# A nanobody against the bacterial endonuclease RuvC

The starting design is a 126-residue nanobody that meets its target, the Holliday junction resolvase RuvC, almost entirely through CDR3.

Target sequence: MIILGIDPGSVITGYGVITKQGRHCKLIECGAIRTKSGQALPDRLKQIYDGLCQVIDTHKPEQVAIESMFAGRYPKAALTLGHARGVALLAVANRDLPVSEYAPREVKMAVVGVGAASKEQVQYMVRAILKLPRVPKPADAADAVAIALCHTQRTLGRI

Starting nanobody, numbered sequentially like the target: EVQLQASGGGLVQAGGSLRLSCAASGRISDDYEMAWFRQAPGKEREFVTAIRWSDGSTSYTDSVKGRFTISRDNAKNTVYLEMNSLKPEDTAVYYCATVENYYGVIIRIAATYEYWGQGTQVTVSS

Predicted starting complex, target first:
Amino acid sequence: MIILGIDPGSVITGYGVITKQGRHCKLIECGAIRTKSGQALPDRLKQIYDGLCQVIDTHKPEQVAIESMFAGRYPKAALTLGHARGVALLAVANRDLPVSEYAPREVKMAVVGVGAASKEQVQYMVRAILKLPRVPKPADAADAVAIALCHTQRTLGRI
Amino acid sequence: EVQLQASGGGLVQAGGSLRLSCAASGRISDDYEMAWFRQAPGKEREFVTAIRWSDGSTSYTDSVKGRFTISRDNAKNTVYLEMNSLKPEDTAVYYCATVENYYGVIIRIAATYEYWGQGTQVTVSS
């Protein structure tokens, strides 16, 4: 079972591709799709879309996990994140892949065991669970892997 | 900041060989991965091969396995791409690129790479 985790962002979008066989998860690839903040919004969105399509076409995931969006106190930030998230969902939908959404507290609970975990604790646990030599960088990549790991725990018995 | 300079492109007949090089000007640590990508006219930039600086592990796209070899010279901060048994479909602009990689697996997604060299044209005539 190949799972893609996506951490959407307008400047940096993280992806994490893992495989789960029984209890064992292994990292296939993770990274960050980068855009430049000075570029026009349509160009940045195209880069995110094209990069995620490349990830999907390269690794052929069977399921996709994405962090759910929470509309907070910063409407412009929420709109910007919504654009990035929208193109990510479109890339997935164009491949007819099932998508599951997870709240940040769900991801923290699944990976660390406490919903109030720090980002650093999540990133450290990603390294430990997957037996990586170092914490993945950039942080967006580690966060995307954590989302994928969360999915494996929430869908245990369906894989 | 890393600056990359690719060279060695040219015109070659099908079945021929060519050697590309990519020299890095700037600090390169063991945490970097160096890769070659290529872009044919009207196509997206595609992964060709990469080498991890720390341990020399390599990966190749299927279409070049057995024909292309990536290697490194740590002292010169340079990677090489030996291209043998060249085919017209290998015609492209070849780019070298690099990214910090802390995971122990090769990164194949162009959008992830941080620093890019100028391309060098490889043309394979039939």

Binder residues 105 to 112 run along the target's strands, with Arg108 hydrogen-bonding through its backbone to target Glu29 and Ile109 reaching a neighbouring helix. Binder Asp31 (CDR1), Tyr102 and Tyr103 face a target loop carrying Arg134 and Lys137. All structures and binding effects here are computed, and only experiments could confirm them.

## Thr112Asp

Binder Thr112 rests against target Gly31, on a strand. With aspartate there, predicted affinity falls sharply and the model finds no reliable pose. A carboxylate pressed against the strand probably sheds water without compensation.

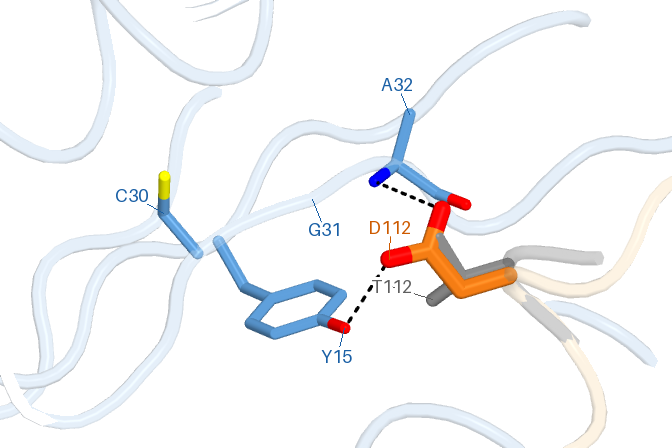
Thr112Asp near target Tyr15, Gly31 and Ala32, with the old side chain gray, the new one orange and target residues blue. Throughout, dashed lines are the polar contacts of just the one model drawn; the text goes by what most predictions agree on, which may be fewer bonds.

## Ile107Arg and Arg108Lys

In the binder, Ile107 grazes target Tyr15, Glu29 and Cys30, while Arg108 makes the backbone bond to Glu29. The candidate ranks far worse, and its placement is uncertain. Lysine has the same backbone to offer, so the long, charged Arg107 is the likelier culprit, though neither is tested alone.

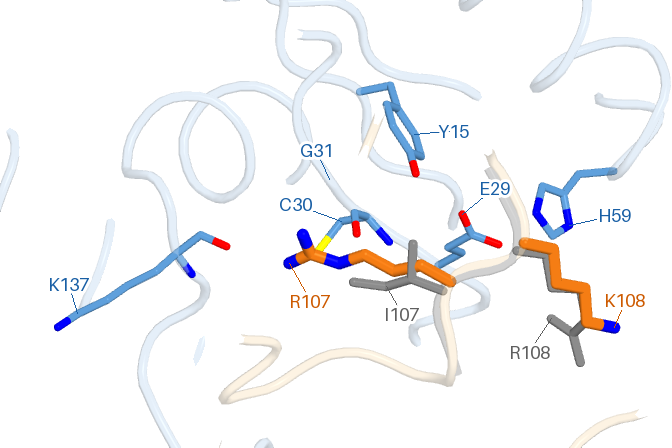
Ile107Arg and Arg108Lys, laid onto the earlier pose, near target Tyr15, Glu29 and Cys30.

## Tyr102Asn, Ile109Leu and Thr112Asn

Binder Tyr102 leans on target Arg134 and Lys137, Ile109 on target Tyr15, Gln54, Val55 and Thr58, and Thr112 on target Gly31. This candidate is expected to be a weaker binder. With three contact points altered and no dependable pose, the cause cannot be located.

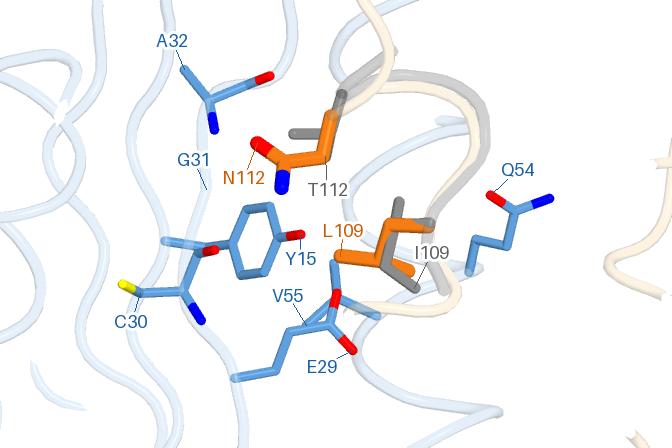
Ile109Leu and Thr112Asn, laid onto the earlier pose, near target Tyr15, Gly31, Gln54 and Val55.

## Tyr102Asp, Ile109Ser and Ala111Gly

Alongside the same binder residues 102 and 109, this candidate alters Ala111, which touches target Ile33. The set is predicted to destabilize the complex severely, leaving the binding mode unresolved. Serine and glycine both remove nonpolar surface, and glycine may also loosen the loop.

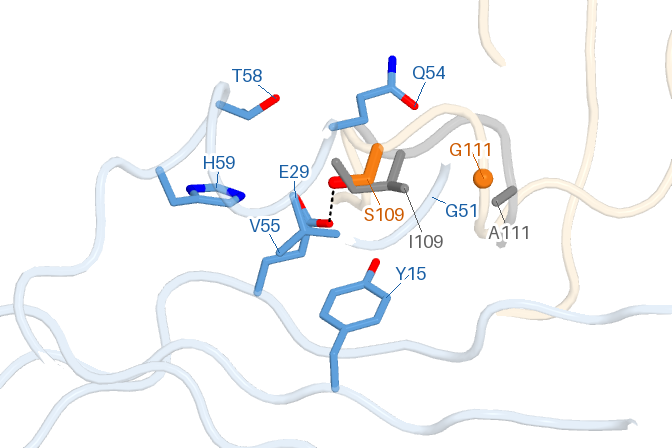
Ile109Ser and Ala111Gly near target Tyr15, Gln54, Val55 and Thr58.

## Tyr103Gly, Gly104Ser and Ile107Leu

Binder Tyr103 covers target Leu27, Cys30, Pro136 and Lys137, and hydrogen-bonds to the Lys137 backbone. Gly104 brushes target Pro133, and Ile107 skims the strands. Predicted affinity falls, and no clear pose emerges. Removing the whole side chain at 103 plausibly leaves a hydrophobic patch bare, although the other changes may contribute.

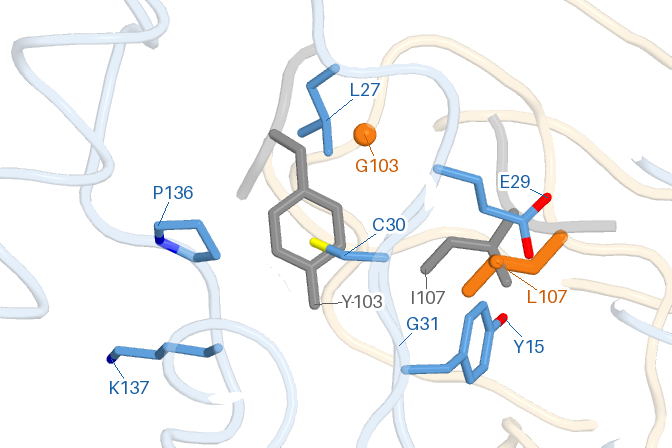
Tyr103Gly and Ile107Leu near target Leu27, Glu29, Cys30 and Pro136.

## Ile109Phe

Binder Ile109 sits between the target's strand residue Tyr15 and helix residues Gln54, Val55 and Thr58. Phenylalanine is predicted to be very harmful, and the model cannot settle on a complex. The ring is probably too bulky for this groove.

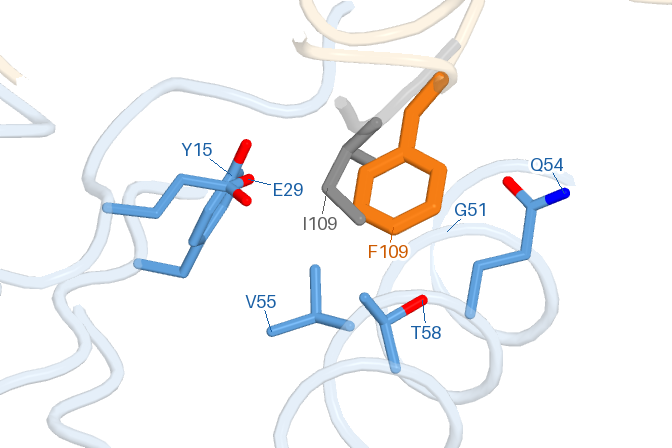
Ile109Phe near target Tyr15, Gln54, Val55 and Thr58.

## Tyr103Val

This change gives up binder Tyr103's ring, which spans target Leu27 to Lys137, and its hydrogen bond to the Lys137 backbone. The candidate ranks better and becomes the current lead. Val103 nestles against target Leu27, Leu132 and Pro136, suggesting that a compact hydrophobic fit matters more here than that bond.

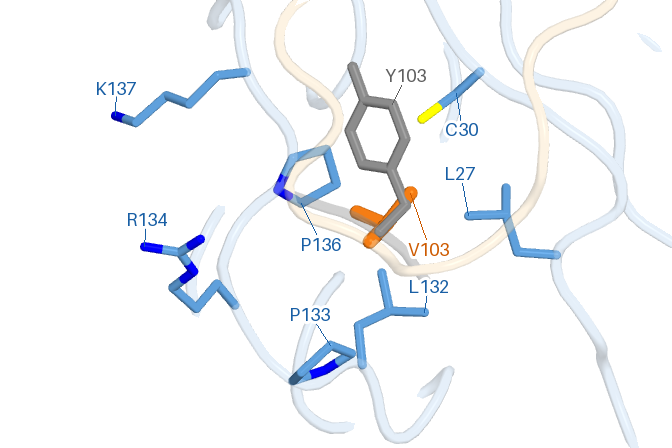
Tyr103Val near target Leu27, Leu132, Pro136 and Lys137.

## Ala110Pro and Thr112Ser

In the current lead, binder Ala110 only just reaches target Gln54, while Thr112 touches target Gly31 and hydrogen-bonds to Tyr15. The pair is predicted to stabilize the complex, and both are kept.

Pro110 now rests on target Gln54, which also gains a hydrogen bond from the backbone of binder Ala111. Ser112 retains the Tyr15 bond and adds one to the target's Ala32 backbone. Proline may stiffen the loop while serine lets it sit closer, but their contributions cannot be separated.

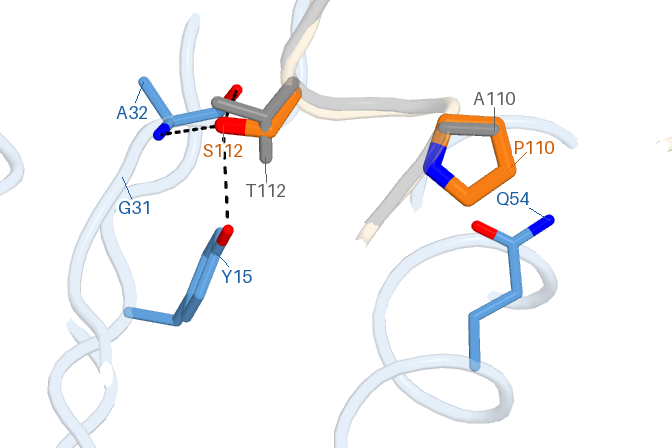
Ala110Pro and Thr112Ser near target Tyr15, Ala32 and Gln54.

## Tyr102Asp, Ile109Thr and Glu114Ala

Binder Tyr102 lies against target Arg134 and Lys137, Ile109 fills the groove beside the helix, and Glu114 contacts target Arg34. Predicted affinity rises, and all three changes carry forward.

Asp102 forms a salt bridge with target Arg134, and binder Asp31 and Glu100 gain salt bridges to Lys137. Thr109 keeps isoleucine's branching and its contact with target Gln54 and Val55, while hydrogen-bonding to Glu29. Ala114 largely withdraws from Arg34. Better polar pairing is the likely benefit, which suggests that the earlier Asp102 candidate suffered from its other changes.

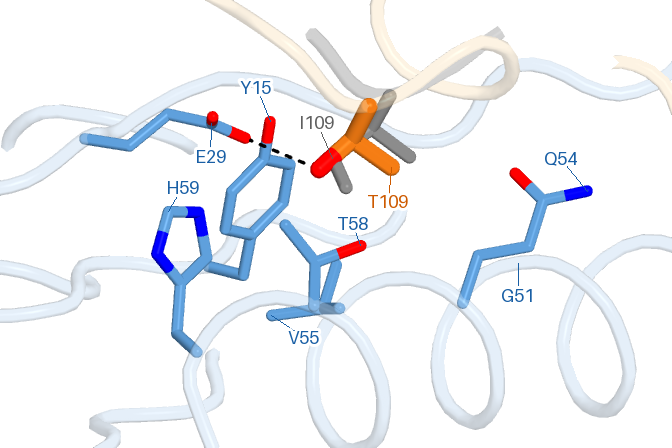
Ile109Thr near target Glu29, Gln54, Val55 and His59.

## Val99Gly, Arg108Tyr and Thr109Phe

Binder Val99 is in slight contact with target Arg34, while Arg108 and Thr109 both bond to target Glu29. The candidate ranks far below the current lead and has no trustworthy pose. Phenylalanine at 109 was already predicted to be harmful alone, so crowding in the groove may be explanation enough.

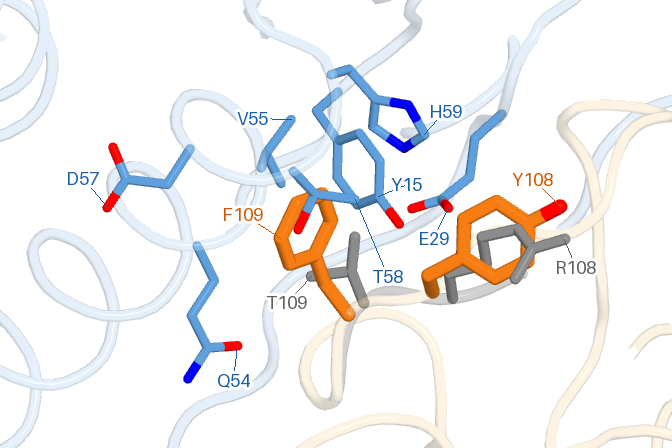
Arg108Tyr and Thr109Phe, laid onto the earlier pose, near target Glu29, Gln54, Val55 and Thr58.

## Arg52Ile and Ala111Val

Binder Arg52, in CDR2, brushes target Pro133. Ala111 touches target Ile33 and Gly51 and bonds through its backbone to Gln54. This is expected to be a much weaker binder.

Val111 preserves alanine's contacts, while Ile52 has no lasting hold on the target. Binder Asp31 and Glu100 lose their salt bridges to target Lys137, which pairs with Asp102 instead. Arg52 may help organize that acidic cluster.

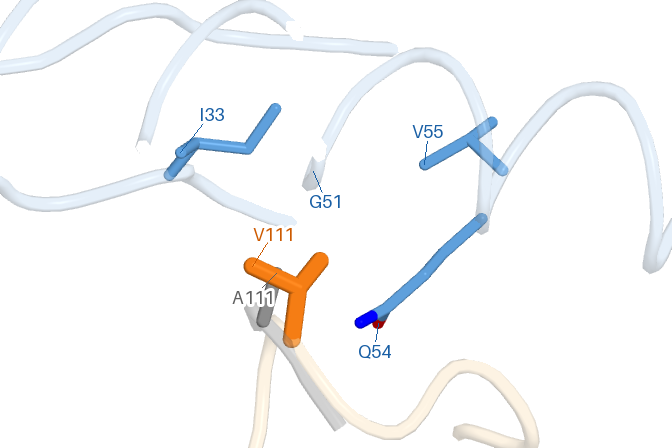
Ala111Val near target Ile33, Gly51 and Gln54.

## Glu33Asn, Ala111Val and Ser112Ala

Binder Glu33, in CDR1, makes no sustained target contact. Ala111 faces target Ile33 and Gly51, and Ser112 hydrogen-bonds to target Tyr15. The combination is predicted to be helpful and becomes the current lead.

Asn33 stays off the target, and Val111 holds the same partners. Ala112 gives up the Tyr15 bond but makes a backbone bond to target Arg34, and binder Thr109 gains a hydrogen bond to target His59. The loop may seat more closely. Since valine is accommodated here, Arg52Ile becomes the main suspect in the previous candidate.

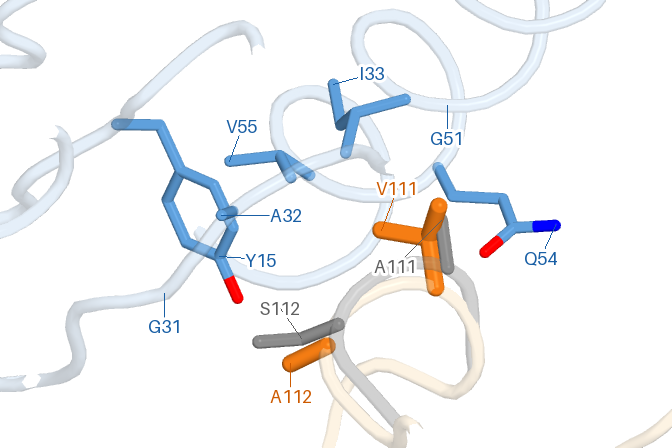
Ala111Val and Ser112Ala near target Tyr15, Ala32, Ile33 and Gly51.

## Asn101Ser and Ile107Val

Binder Asn101 hydrogen-bonds to the backbones of target Cys30 and Lys137, and Ile107 now lies against target Glu29. Shortening both lowers predicted affinity.

Val107 still touches Glu29, but Ser101 keeps only the Lys137 bond. Binder Glu100 also loses packing against Lys137, and Val103 against Cys30. Serine is probably too short to link strand and loop.

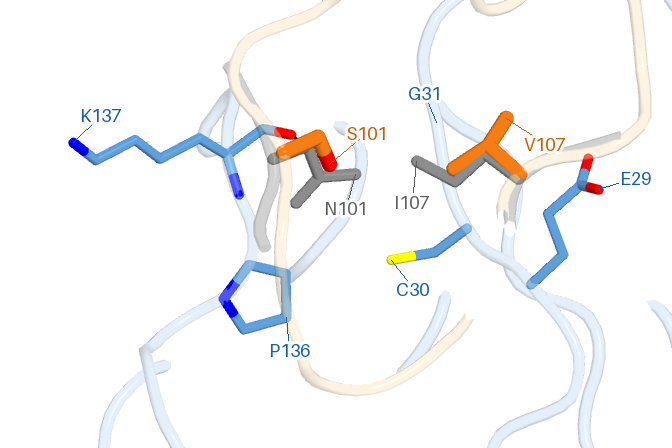
Asn101Ser and Ile107Val near target Glu29, Cys30 and Lys137.

## Val99Ile, Val103Ala and Val105Ile

Of these binder valines, Val99 grazes target Arg34, Val103 contacts target Leu27, Cys30, Leu132 and Pro136, and Val105 touches Leu27. The candidate ranks worse. Both isoleucines keep their predecessors' contacts, whereas Ala103 reaches only Pro136, so an underfilled patch is the likely cost.

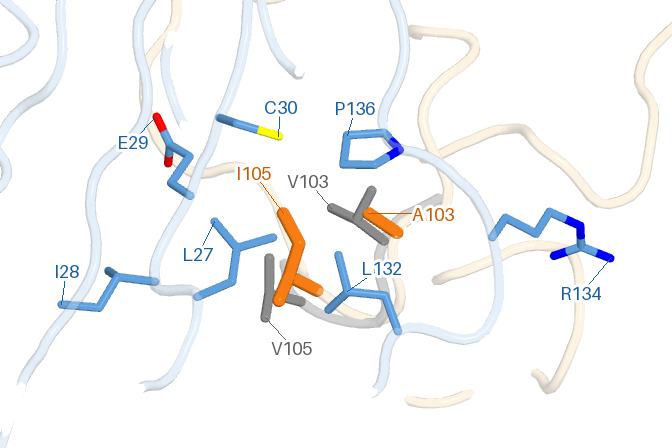
Val103Ala and Val105Ile near target Leu27, Cys30, Leu132 and Pro136.

## Asp30Asn, Asp31Ser and Tyr113Arg

Binder Asp30 lightly touches target Arg134, Asp31 forms salt bridges with Arg134 and Lys137, and Tyr113 skims target Arg34. Predicted affinity falls steeply.

None of the replacements holds onto the target, and binder Val103 slips off target Cys30. Losing the Asp31 salt bridges probably matters most, though Arg113 also brings positive charge toward Arg34.

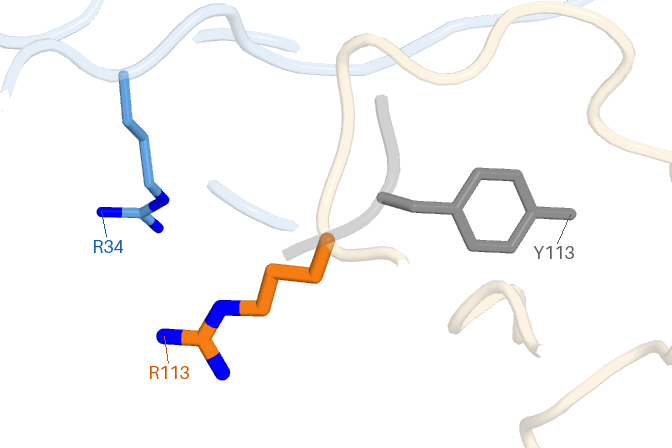
Tyr113Arg near target Arg34.

## Val103Phe

Binder Val103 occupies the patch formed by target Leu27, Cys30, Leu132 and Pro136. Phenylalanine is predicted to destabilize the complex.

The ring reaches target Arg134 and Lys137 but leaves Leu132. Binder Asp102 gains a salt bridge to Lys137, while Asp31 loses its own and Asn101 loses its bond to target Cys30. As perhaps with the original tyrosine, aromatic bulk seems to disturb the surrounding polar network.

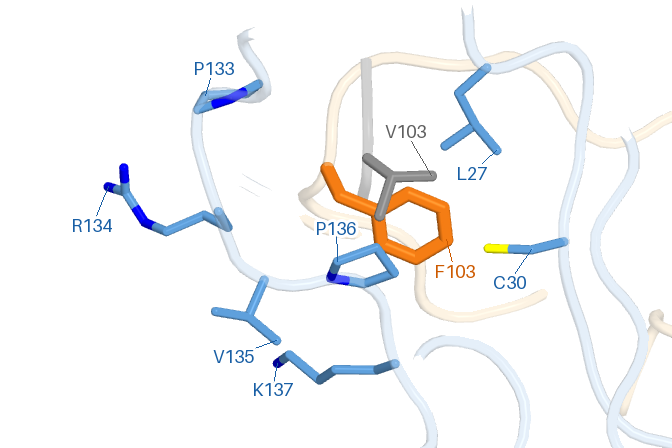
Val103Phe near target Leu27, Cys30, Arg134, Pro136 and Lys137.

## Ile107Asn, Ala112Val and Tyr113Glu

Binder Ile107 rests on target Glu29, Ala112 makes its backbone bond to target Arg34, and Tyr113 is at Arg34's fringe. The changes are predicted to be very harmful, and the pose becomes uncertain. Valine may crowd the strand, or asparagine may forfeit useful packing, but neither effect is isolated.

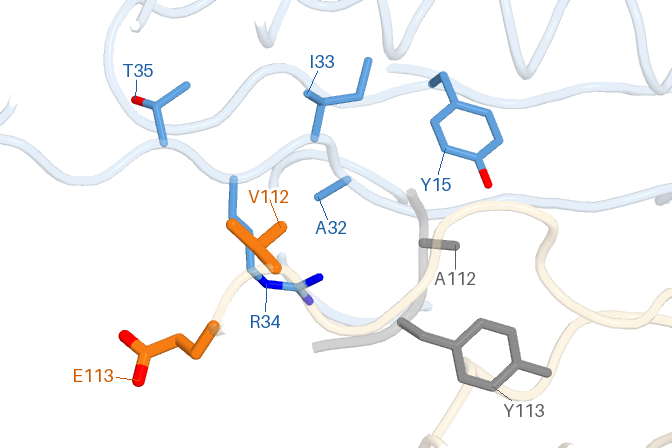
Ala112Val and Tyr113Glu, laid onto the earlier pose, near target Tyr15, Ala32 and Arg34.

## Asp102Ile, Val105Thr and Ile106Arg

Binder Asp102 pairs with target Arg134, Val105 touches target Leu27, and Ile106 brushes target Ile28 and Glu29. The candidate ranks far worse, with no convincing placement. It removes a salt bridge partner and makes two hydrophobic positions polar, any of which could contribute.

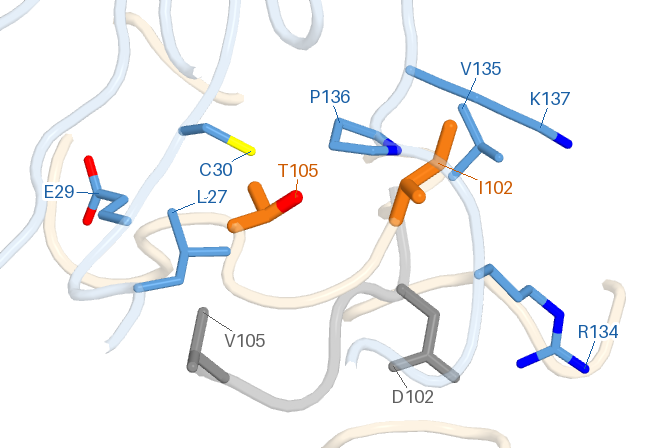
Asp102Ile and Val105Thr, laid onto the earlier pose, near target Leu27, Arg134 and Lys137.

## The final design and what RuvC asks of a binder

The best design overall combines Glu33Asn, Tyr102Asp, Tyr103Val, Ile109Thr, Ala110Pro, Ala111Val, Thr112Ala and Glu114Ala. It ranks far better than the start, and its interface is modelled with confidence.

Final sequence: EVQLQASGGGLVQAGGSLRLSCAASGRISDDYNMAWFRQAPGKEREFVTAIRWSDGSTSYTDSVKGRFTISRDNAKNTVYLEMNSLKPEDTAVYYCATVENDVGVIIRTPVAYAYWGQGTQVTVSS

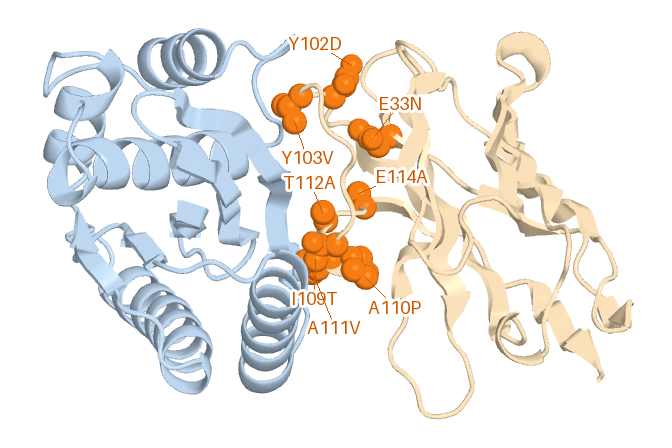
The final complex, with the target pale blue, the binder pale orange and side chains that differ from the start as orange spheres.

The predictions favor acidic residues at binder positions 31, 100 and 102, facing target Arg134 and Lys137, with Asn101 linking the target's Cys30 and Lys137 backbones. Position 103 suits a mid-sized hydrophobic side chain, with valine the best of those tried against target Leu27, Leu132 and Pro136. Aliphatic residues at 105 and 107 continue the packing.

Along the strands and helix, they favor backbone hydrogen bonds from binder 108, 109, 111 and 112, supported by compact side chains: Thr109 bonding to target Glu29 and His59, Pro110 against Gln54, Val111 against Ile33 and Gly51, and alanine or serine at 112. Most of these preferences rest on combined changes.

The clearest things to avoid, each tested singly, are aromatic rings at 103, phenylalanine at 109 and aspartate at 112. Less directly, the predictions argue against shrinking 101 or 103, neutralizing Asp31 and replacing the binder's Arg52.